# Changing a nanobody against a DUF6310 domain-containing protein

The target was a DUF6310 domain-containing protein from Cystobacterineae, possibly just one domain of it.

Target sequence: MPHAGGANAHNKCADRIKNNSFPGWDVLVNGKQFDALVLATRTLWKVKTDDFDIHSPRSQAFFAKVKLPEIRREAKLAAQCGYNFVVGVKSAAHKAALEKLDKTLTIVVMNWC

Starting nanobody: QVQLQESGGGLVQAGGSLRLSCKASGIILIDFQNTWYRQAPGKERELVALITIGGGTRTVDSVKGRFTISRDNVQNTVYLEMNNLKPEDTAVYYCNALSFESAEQYWGQGTQVTVSS

This is the structural model for those sequences.
């Protein structure tokens, strides 16, 4: 399905994922929407383009913790359907915050953003 | 060139243990997600356990508590410790290395695990 909602920059970040099989489209898996699919590696992506670095370190930690349950649900759904799951973020600080909370997540800094 | 070499398979009685190894050359495993898959005759290849780039591990429910994945960065090797083996664990076990940033993916040739009753 075409990208629904999200800022122009968010969609451009998702569309530029290397080997993205469906640029310009979101992907539905059991009613959950993912921002990209790479068929060659069976990988579903969620793209986070929030400006994480404008927050204090304490607020960054809290924000990451609050968002984690949804990310975990998305990861679990992808795994149940036989897909790898990656969260794309804009900064190393965002990646570090999420990895500190859950090392089972795969987080990539999207340098093309 | 990139090579993943599995070893440690074999025949074992139910309740027994095996340790599979996957030694890599041509890549540095810590830069990849490392996954063990297995394929029994007539079945689709299925994920068994993985270790993420960040070092976190996951195992499927059918082997949880019995199988443990680990990685030795000095030896550039990923392991699968298999305990309390059951006949349904009989399969060819494959090592996989995957980079999400480059979309590179590498497979080993597989090692046979046979669990007798």
């Amino acid at each position: 399905m075409p990208h629904a909602g999200g800022a122009n920059a968010h969609n451009k970040c998702a569309d530029r994922i290397k080997n993205n099989s469906f640029p310009g489209w979101d992907v539905l898996v059991n009613g959950k929407q993912f921002d990209a699919l790479v068929l060659a590696t069976r990988t579903l992506w969620k793209v986070k383009t929030d400006d994480f670095d404008i927050h204090s370190p304490r607020s960054q930690a809290f924000f990451a913790k609050v968002k984690l349950p949804e990310i975990r649900r998305e990861a679990k759904l992808a795994a149940q359907c036989g897909y790898n799951f990656v969260v794309g973020v804009k900064s190393a600080a965002h990646k570090a915050a999420l990895e500190k909370l859950d090392k089972t997540l795969t987080i990539v800094v999207m340098n093309w953003c | 060139q990139v090579q993943l070499q599995e070893s440690g398979g074999g025949l074992v009685q139910a309740g027994g243990s095996l340790r599979l190894s996957c030694k890599a050359s041509g890549i540095i495993l810590i830069d990849f997600q490392n996954t063990w898959y297995r394929q029994a005759p007539g079945k689709e290849r299925e994920l068994v356990a993985l270790i993420t780039i960040g070092g976190g591990t996951r195992t499927v429910d059918s082997v949880k508590g019995r199988f443990t994945i680990s990685r030795d960065n000095v030896q550039n090797t990923v392991y699968l410790e298999m305990n309390n083996l059951k006949p349904e664990d009989t399969a060819v076990y494959y090592c996989n290395a995957l980079s999400f940033e480059s979309a590179e993916q590498y497979w080993g040739q597989g090692t046979q695990v046979t669990v007798s009753s």

All structures and outcomes here were computed from models of the binding interface, not measured.

## Trial 1: G54R/A103Q

Given G54R/A103Q, the binder was predicted to bind better. In CDR2, G54 had only grazed target K103, whereas arginine lay against both E99 and K103. In CDR3, A103 had rested on target N19; glutamine kept that contact and added hydrogen bonds to N19 and the K18 backbone. Longer polar side chains probably reached partners that the small ones could not. Both changes entered the working design, their separate contributions unknown.

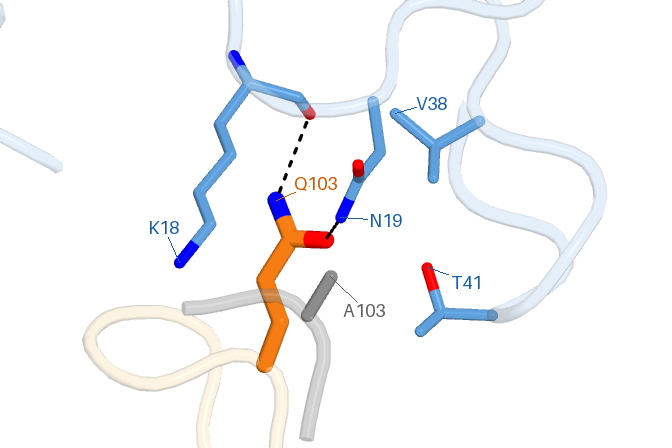
Binder A103Q, with the old side chain gray, the new one orange, and target K18, N19, V38 and T41 blue. Each close-up shows one of several predicted models, with close polar atoms joined by dashes; the text counts only contacts that most of the models share.

## Trial 2: L98Y/F100P

For L98Y/F100P, the predicted call was better binding. In CDR3, L98 had touched target T41. Tyrosine kept that contact, reached N84 and hydrogen-bonded to T43, its ring and hydroxyl plausibly suiting this polar patch. Binder F100 had covered target T43, N84, V86 and T106, while proline kept only T106. Elsewhere, binder Q33 gained a hydrogen bond to target T106, and binder E101 a salt bridge to target K95. Both changes were carried forward.

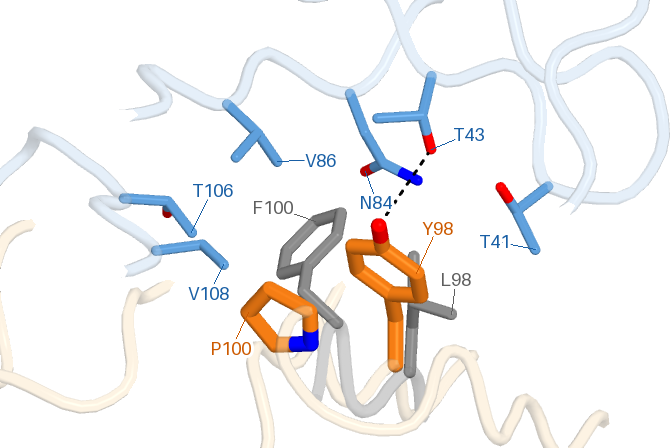
Binder L98Y/F100P beside target T41, T43, N84, V86, T106 and V108.

## Trial 3: R58S/Q103S

The predicted effect of R58S/Q103S on binding was strongly negative. In CDR2, R58 had lain against target A75 and A79 and hydrogen-bonded to T104, while binder Q103 had bonded to target K18 and N19. The variant could not be placed reliably on the target, perhaps because serine was too short to span one or both gaps. Neither change was kept.

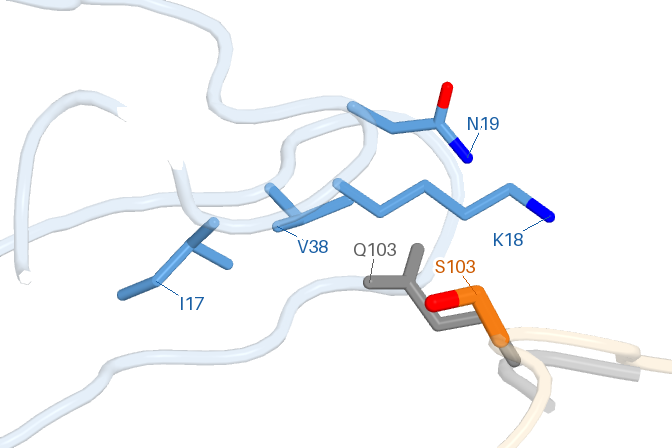
Binder Q103S near target I17, K18, N19 and V38.

## Trial 4: R54K/E101K

With R54K/E101K, the binder was expected to bind far worse. Binder K54 still touched target E99 and K103 but lacked arginine's salt bridge to E99. Binder E101 had paired with target K95 and touched V108, whereas lysine found no stable partner, plausibly repelled by K95. Hydrogen bonds from binder G56 to target K103 and from binder D61 to target Q80 also disappeared. The working design stood.

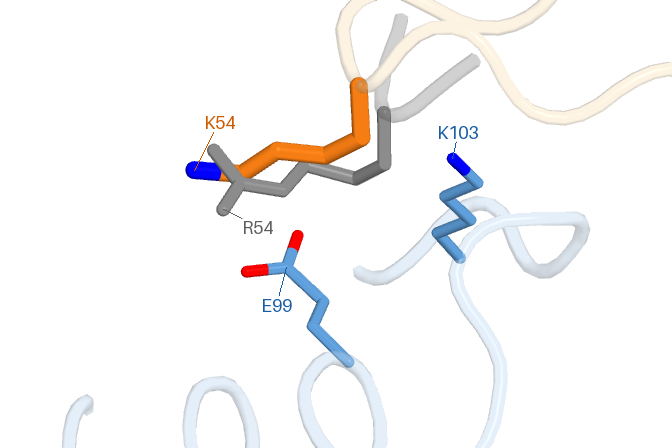
Binder R54K beside target E99 and K103.

## Trial 5: Y98L/Q103V

Y98L/Q103V drew a prediction of worse binding. Leucine still touched target T41 and N84 but could not hydrogen-bond to T43. Valine rested against target N19 and T41 without glutamine's bonds to K18 and N19. Binder P100 picked up target V86, but binder E101 lost its salt bridge. Nonpolar contact seemed a poor substitute for these polar links, and the pair was dropped.

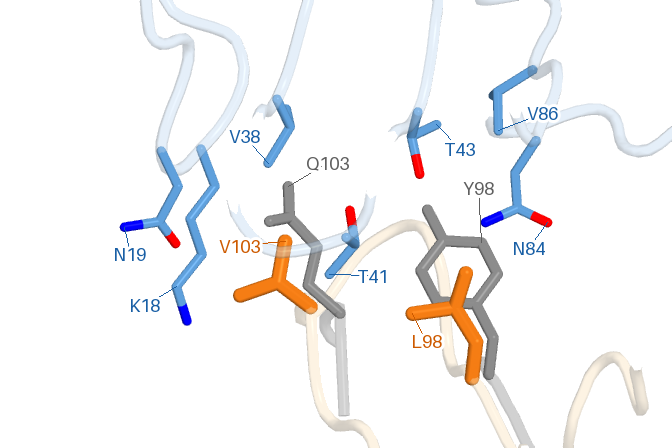
Binder Y98L/Q103V among target K18, N19, T41, T43 and N84.

## Trial 6: T52Q/S102F

The computed effect of T52Q/S102F was a large loss in binding. Binder T52 had hydrogen-bonded to the backbone of target K103 and sat against T104, while binder S102 had only brushed target K18. No dependable bound model emerged. Glutamine may have been too long for threonine's close fit, though the bulky phenylalanine could also have interfered. Both were discarded.

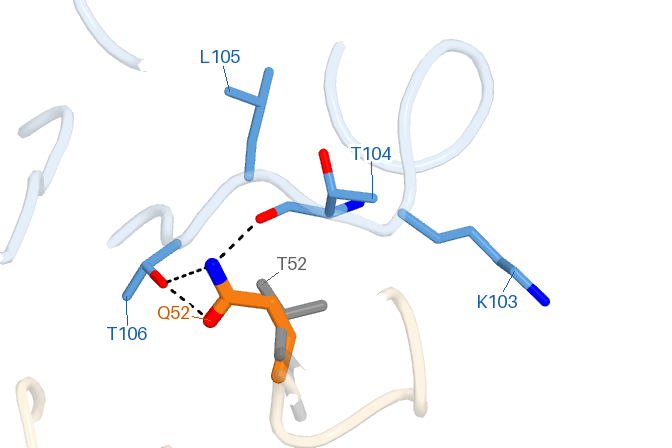
Binder T52Q beside target K103, T104, L105 and T106.

## Trial 7: G56E/R58L

Given G56E/R58L, the binder was predicted to bind far worse. Binder G56 had shared a backbone-to-backbone hydrogen bond with target K103, and binder R58 had engaged target A75, A79 and T104. The variant's placement was too uncertain to show new contacts. Glycine permits backbone shapes that other residues resist, so replacing it may have distorted CDR2. The working design was unchanged.

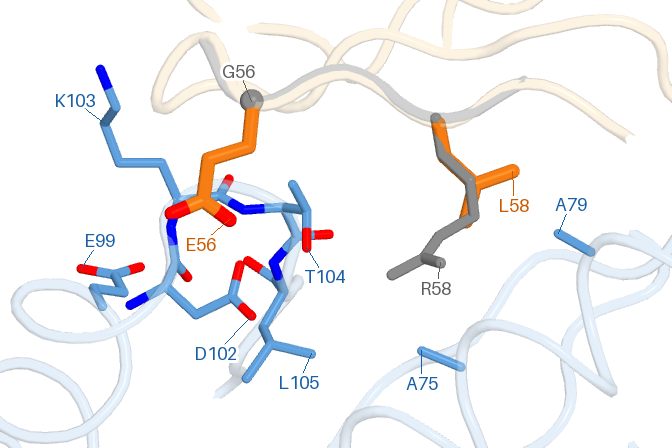
Binder G56E/R58L, overlaid on the earlier pose, near target A75, A79, K103 and T104.

## Trial 8: Q33V/R58L

For Q33V/R58L, the computed call was better binding. In CDR1, valine gave up glutamine's hydrogen bonds to target N84 and T106 and scarcely reached either. Leucine traded arginine's contacts for simple packing against target T104. Meanwhile, the backbone of binder T59 gained a hydrogen bond to target K76, and binder P100 reached target V108.

The local losses do not explain the gain, though the binder may have settled into a better overall fit. Both changes joined the working design. Leucine's acceptance here also made G56E the likelier problem in trial 7.

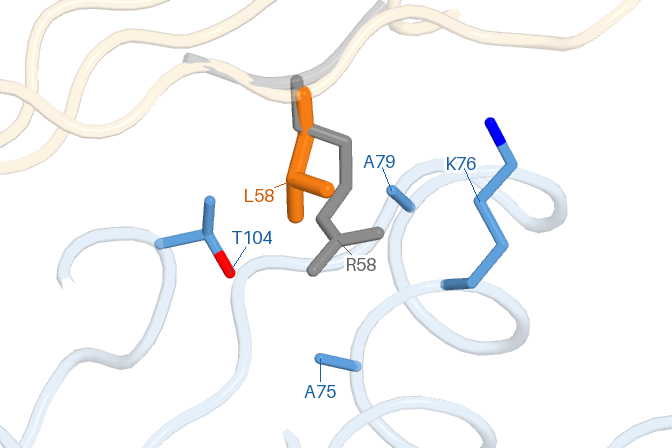
Binder R58L near target A75, K76, A79 and T104.

## Trial 9: P100F/Q103P

The modelled effect of P100F/Q103P on binding was sharply negative. Binder P100 had rested on target T106 and V108, and binder Q103 had bonded to target K18 and N19. No trustworthy complex emerged. The starting design had accommodated F100, so suspicion fell more on P103, which lacks glutamine's side-chain amide and constrains the backbone. Neither change survived.

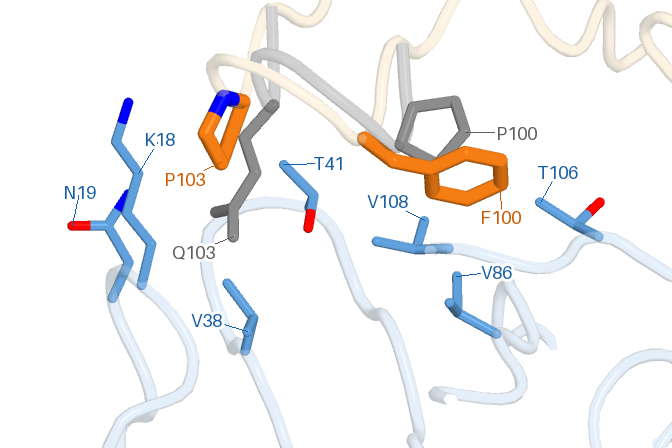
Binder P100F/Q103P, overlaid on the earlier pose, near target K18, N19, T106 and V108.

## Trial 10: G56N/Y98E

With G56N/Y98E, the binder was expected to bind much more weakly. Glycine had bonded to the backbone of target K103, and tyrosine had covered target T41, T43 and N84. The variant found no convincing position. Glutamate may have put a poorly compensated charge where the ring had been, while asparagine may have strained CDR2. The pair was set aside.

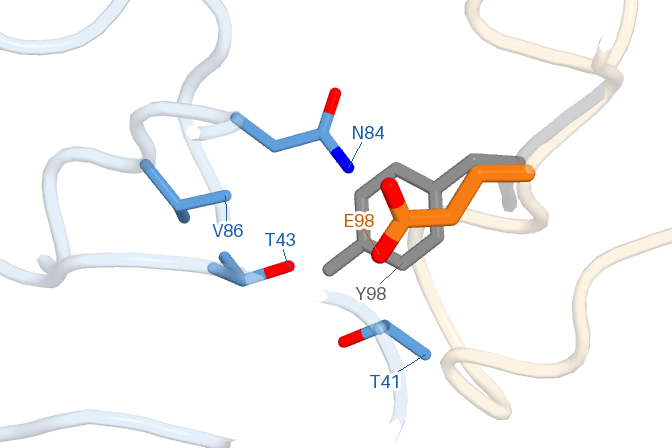
Binder Y98E, overlaid on the earlier pose, near target T41, T43, N84 and V86.

## Trial 11: G56S/Y98P

G56S/Y98P drew a prediction of far worse binding. Glycine's link to target K103 and tyrosine's bond to target T43 were again at stake, and the new contacts could not be established. Proline has neither tyrosine's reach nor its hydroxyl and could have bent the base of CDR3, although serine may have shared the blame. The working design stood.

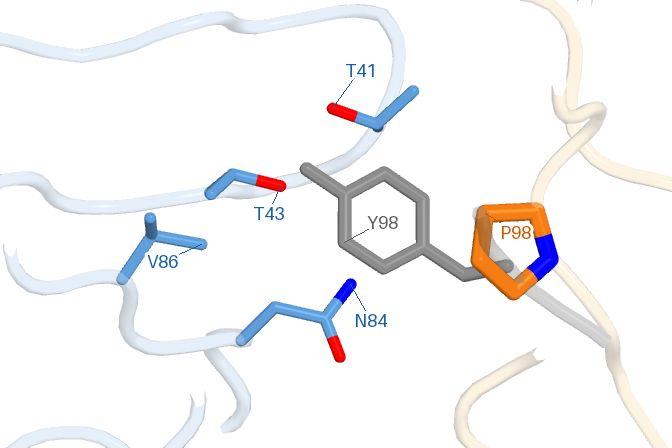
Binder Y98P, overlaid on the earlier pose, beside target T41, T43, N84 and V86.

## Trial 12: T59E/S102E

The predicted effect of T59E/S102E on binding was strongly negative. Binder T59's backbone had bonded to target K76, but E59 held no consistent contact. Binder E102, like serine, only skimmed target K18. Binder L58 shifted from target T104 to A79, and binder Q103 lost its bond to target N19, suggesting a disturbance across the interface. Both glutamates were rejected.

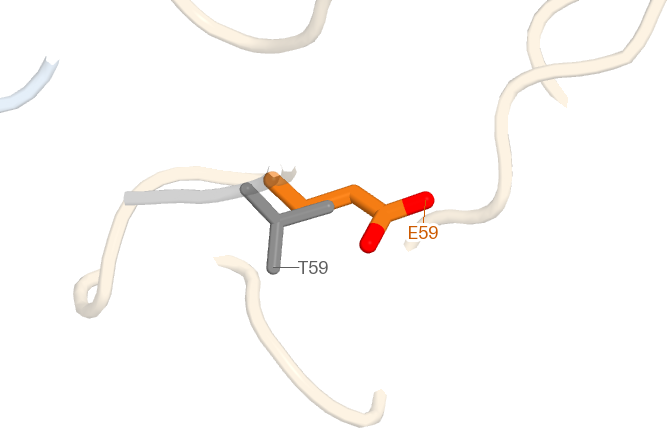
Binder T59E, with no target residue close enough to draw.

## Trial 13: G56S/P100D

Given G56S/P100D, the binder was predicted to bind far worse. Glycine had bonded to target K103, and proline had lain on target T106 and V108. The variant had no reliable bound arrangement. Aspartate's charge probably suited the surface around V108 poorly, but the simultaneous loss of glycine clouded that reading. Neither change was kept.

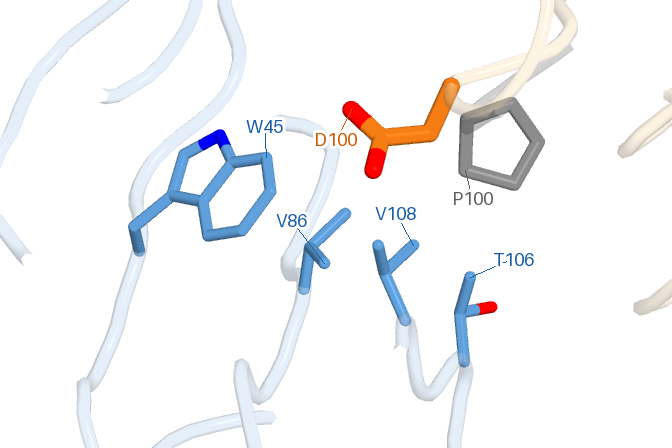
Binder P100D, overlaid on the earlier pose, near target W45, V86, T106 and V108.

## Trial 14: Y98L/Q103P

For Y98L/Q103P, the computed call was much weaker binding. The pair removed side chains that had hydrogen-bonded to target T43, K18 and N19, and the binder's position became uncertain. Y98L had cost less alongside valine in trial 5, hinting at an extra penalty for proline, though the working design had changed since. The pair was dropped.

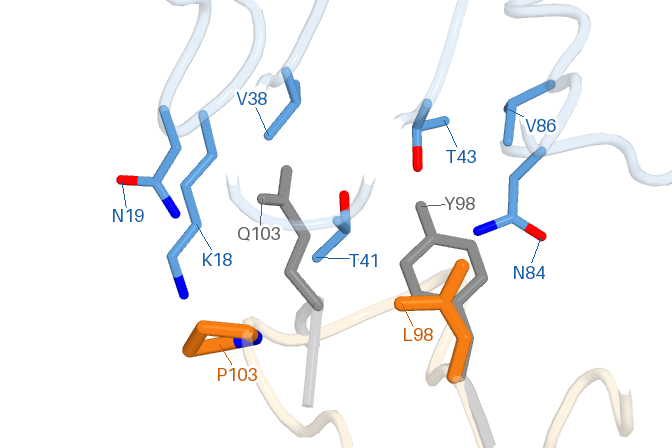
Binder Y98L/Q103P, overlaid on the earlier pose, near target K18, N19, T41, T43 and N84.

## Trial 15: V33I/T35H

The modelled effect of V33I/T35H was a large drop in binding. In CDR1, V33 had hardly touched target N84 and T106, and binder T35 had just brushed N84. The variant could not be positioned with confidence. Such faint contacts do not explain the loss, though larger side chains may have lacked room. Both were discarded.

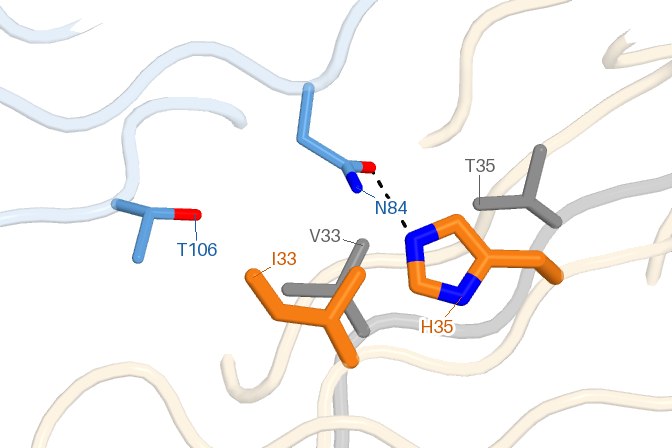
Binder V33I/T35H beside target N84 and T106.

## Trial 16: V33I/T52L

With V33I/T52L, the binder was expected to bind far worse. Binder V33 had made only marginal contact, but binder T52 had bonded to the backbone of target K103 and touched T104. No credible complex emerged. Leucine lacks threonine's hydroxyl and, like glutamine in trial 6, is larger, which may have spoiled a tight fit. Isoleucine remained a suspect too, and neither was kept.

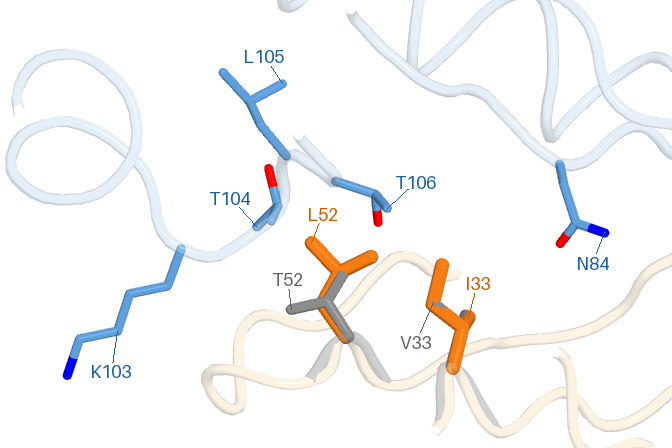
Binder V33I/T52L, overlaid on the earlier pose, near target N84, K103, T104 and T106.

## Trial 17: R54P/T57R

For R54P/T57R, the predicted call was no real difference. Proline kept arginine's contact with target K103 and lost the one with E99. Binder R57, like threonine before it, merely grazed target T104. Both positions seemed tolerant, unless their effects cancelled, and the working design stayed as it was.

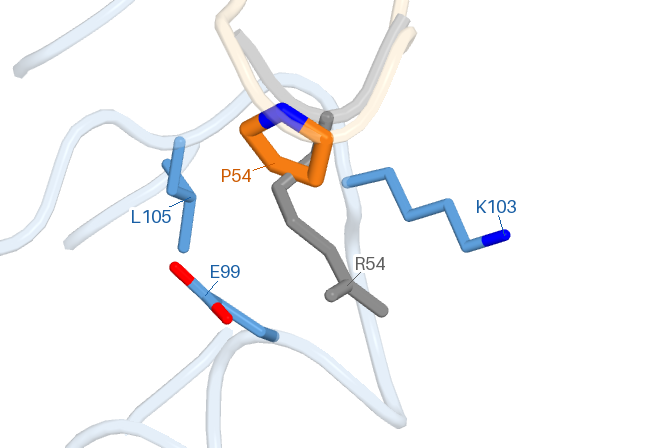
Binder R54P near target E99, K103 and L105.

## Trial 18: R54K/G56T

The computed effect of R54K/G56T on binding was strongly negative. Arginine had touched target E99 and K103, and glycine had bonded to that lysine's backbone. The variant's placement was unreliable. Since binder position 54 had tolerated even proline, branched threonine in place of flexible glycine was the likelier cause. Both changes were rejected.

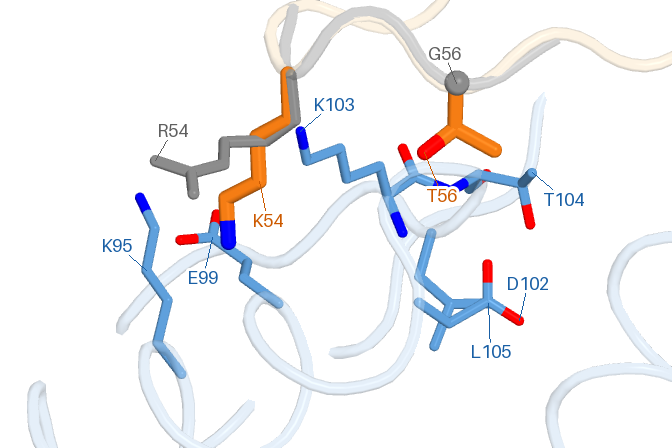
Binder R54K/G56T, overlaid on the earlier pose, near target E99, D102, K103 and T104.

## Trial 19: T57H/Q105T

Given T57H/Q105T, the binder was predicted to bind worse. Binder position 57 still scarcely reached target T104. In CDR3, T105 kept glutamine's contact with target T41 but lost its hydrogen bond to the A40 backbone, probably through shorter reach. Binder L58 also came away from target T104. Neither change was carried forward.

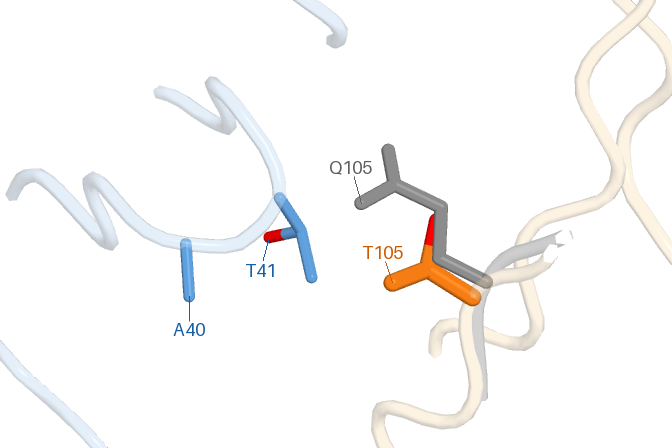
Binder Q105T beside target A40 and T41.

## The final design: Q33V/G54R/R58L/L98Y/F100P/A103Q

The best design came from trial 8 and included the changes from trials 1 and 2. It was predicted to bind far better than the start, with moderate confidence in its modelled interface.

Final sequence: QVQLQESGGGLVQAGGSLRLSCKASGIILIDFVNTWYRQAPGKERELVALITIRGGTLTVDSVKGRFTISRDNVQNTVYLEMNNLKPEDTAVYYCNAYSPESQEQYWGQGTQVTVSS

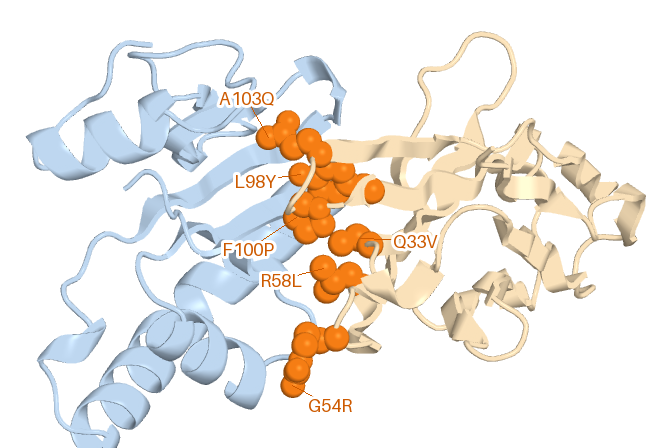
The final complex, with the target pale blue, the binder pale orange, and side chains that differ from the start as orange spheres.

## What this target wants from a binder

Changes always came in pairs, so preferences at single positions remain inferences.

In CDR3, the predictions favored tyrosine at 98 to cover target T41, T43 and N84, compact proline at 100 against target T106 and V108, and glutamate at 101 opposite target K95. Glutamines at binder 103 and 105 had the reach to hydrogen-bond to the target's K18–N19 loop and A40 backbone, respectively.

In CDR2, they favored small, hydroxyl-bearing T52 and flexible G56, both bonded to the backbone of target K103. Binder L58, alongside V33 in CDR1, suited target T104, and binder T59 linked to target K76. Framework L47, V60 and D61 extended the interface over target K76, A79, Q80 and G82 but were never varied. Binder positions 54 and 57 looked the most forgiving.

The predictions argued against replacing binder G56, enlarging 35 or 52, putting isoleucine at 33 or proline at 103, and reversing the charge at 101. They also disfavored variants with acidic residues at 59, 98 or 100, or without the hydrogen-bonding reach of Y98, Q103 and Q105.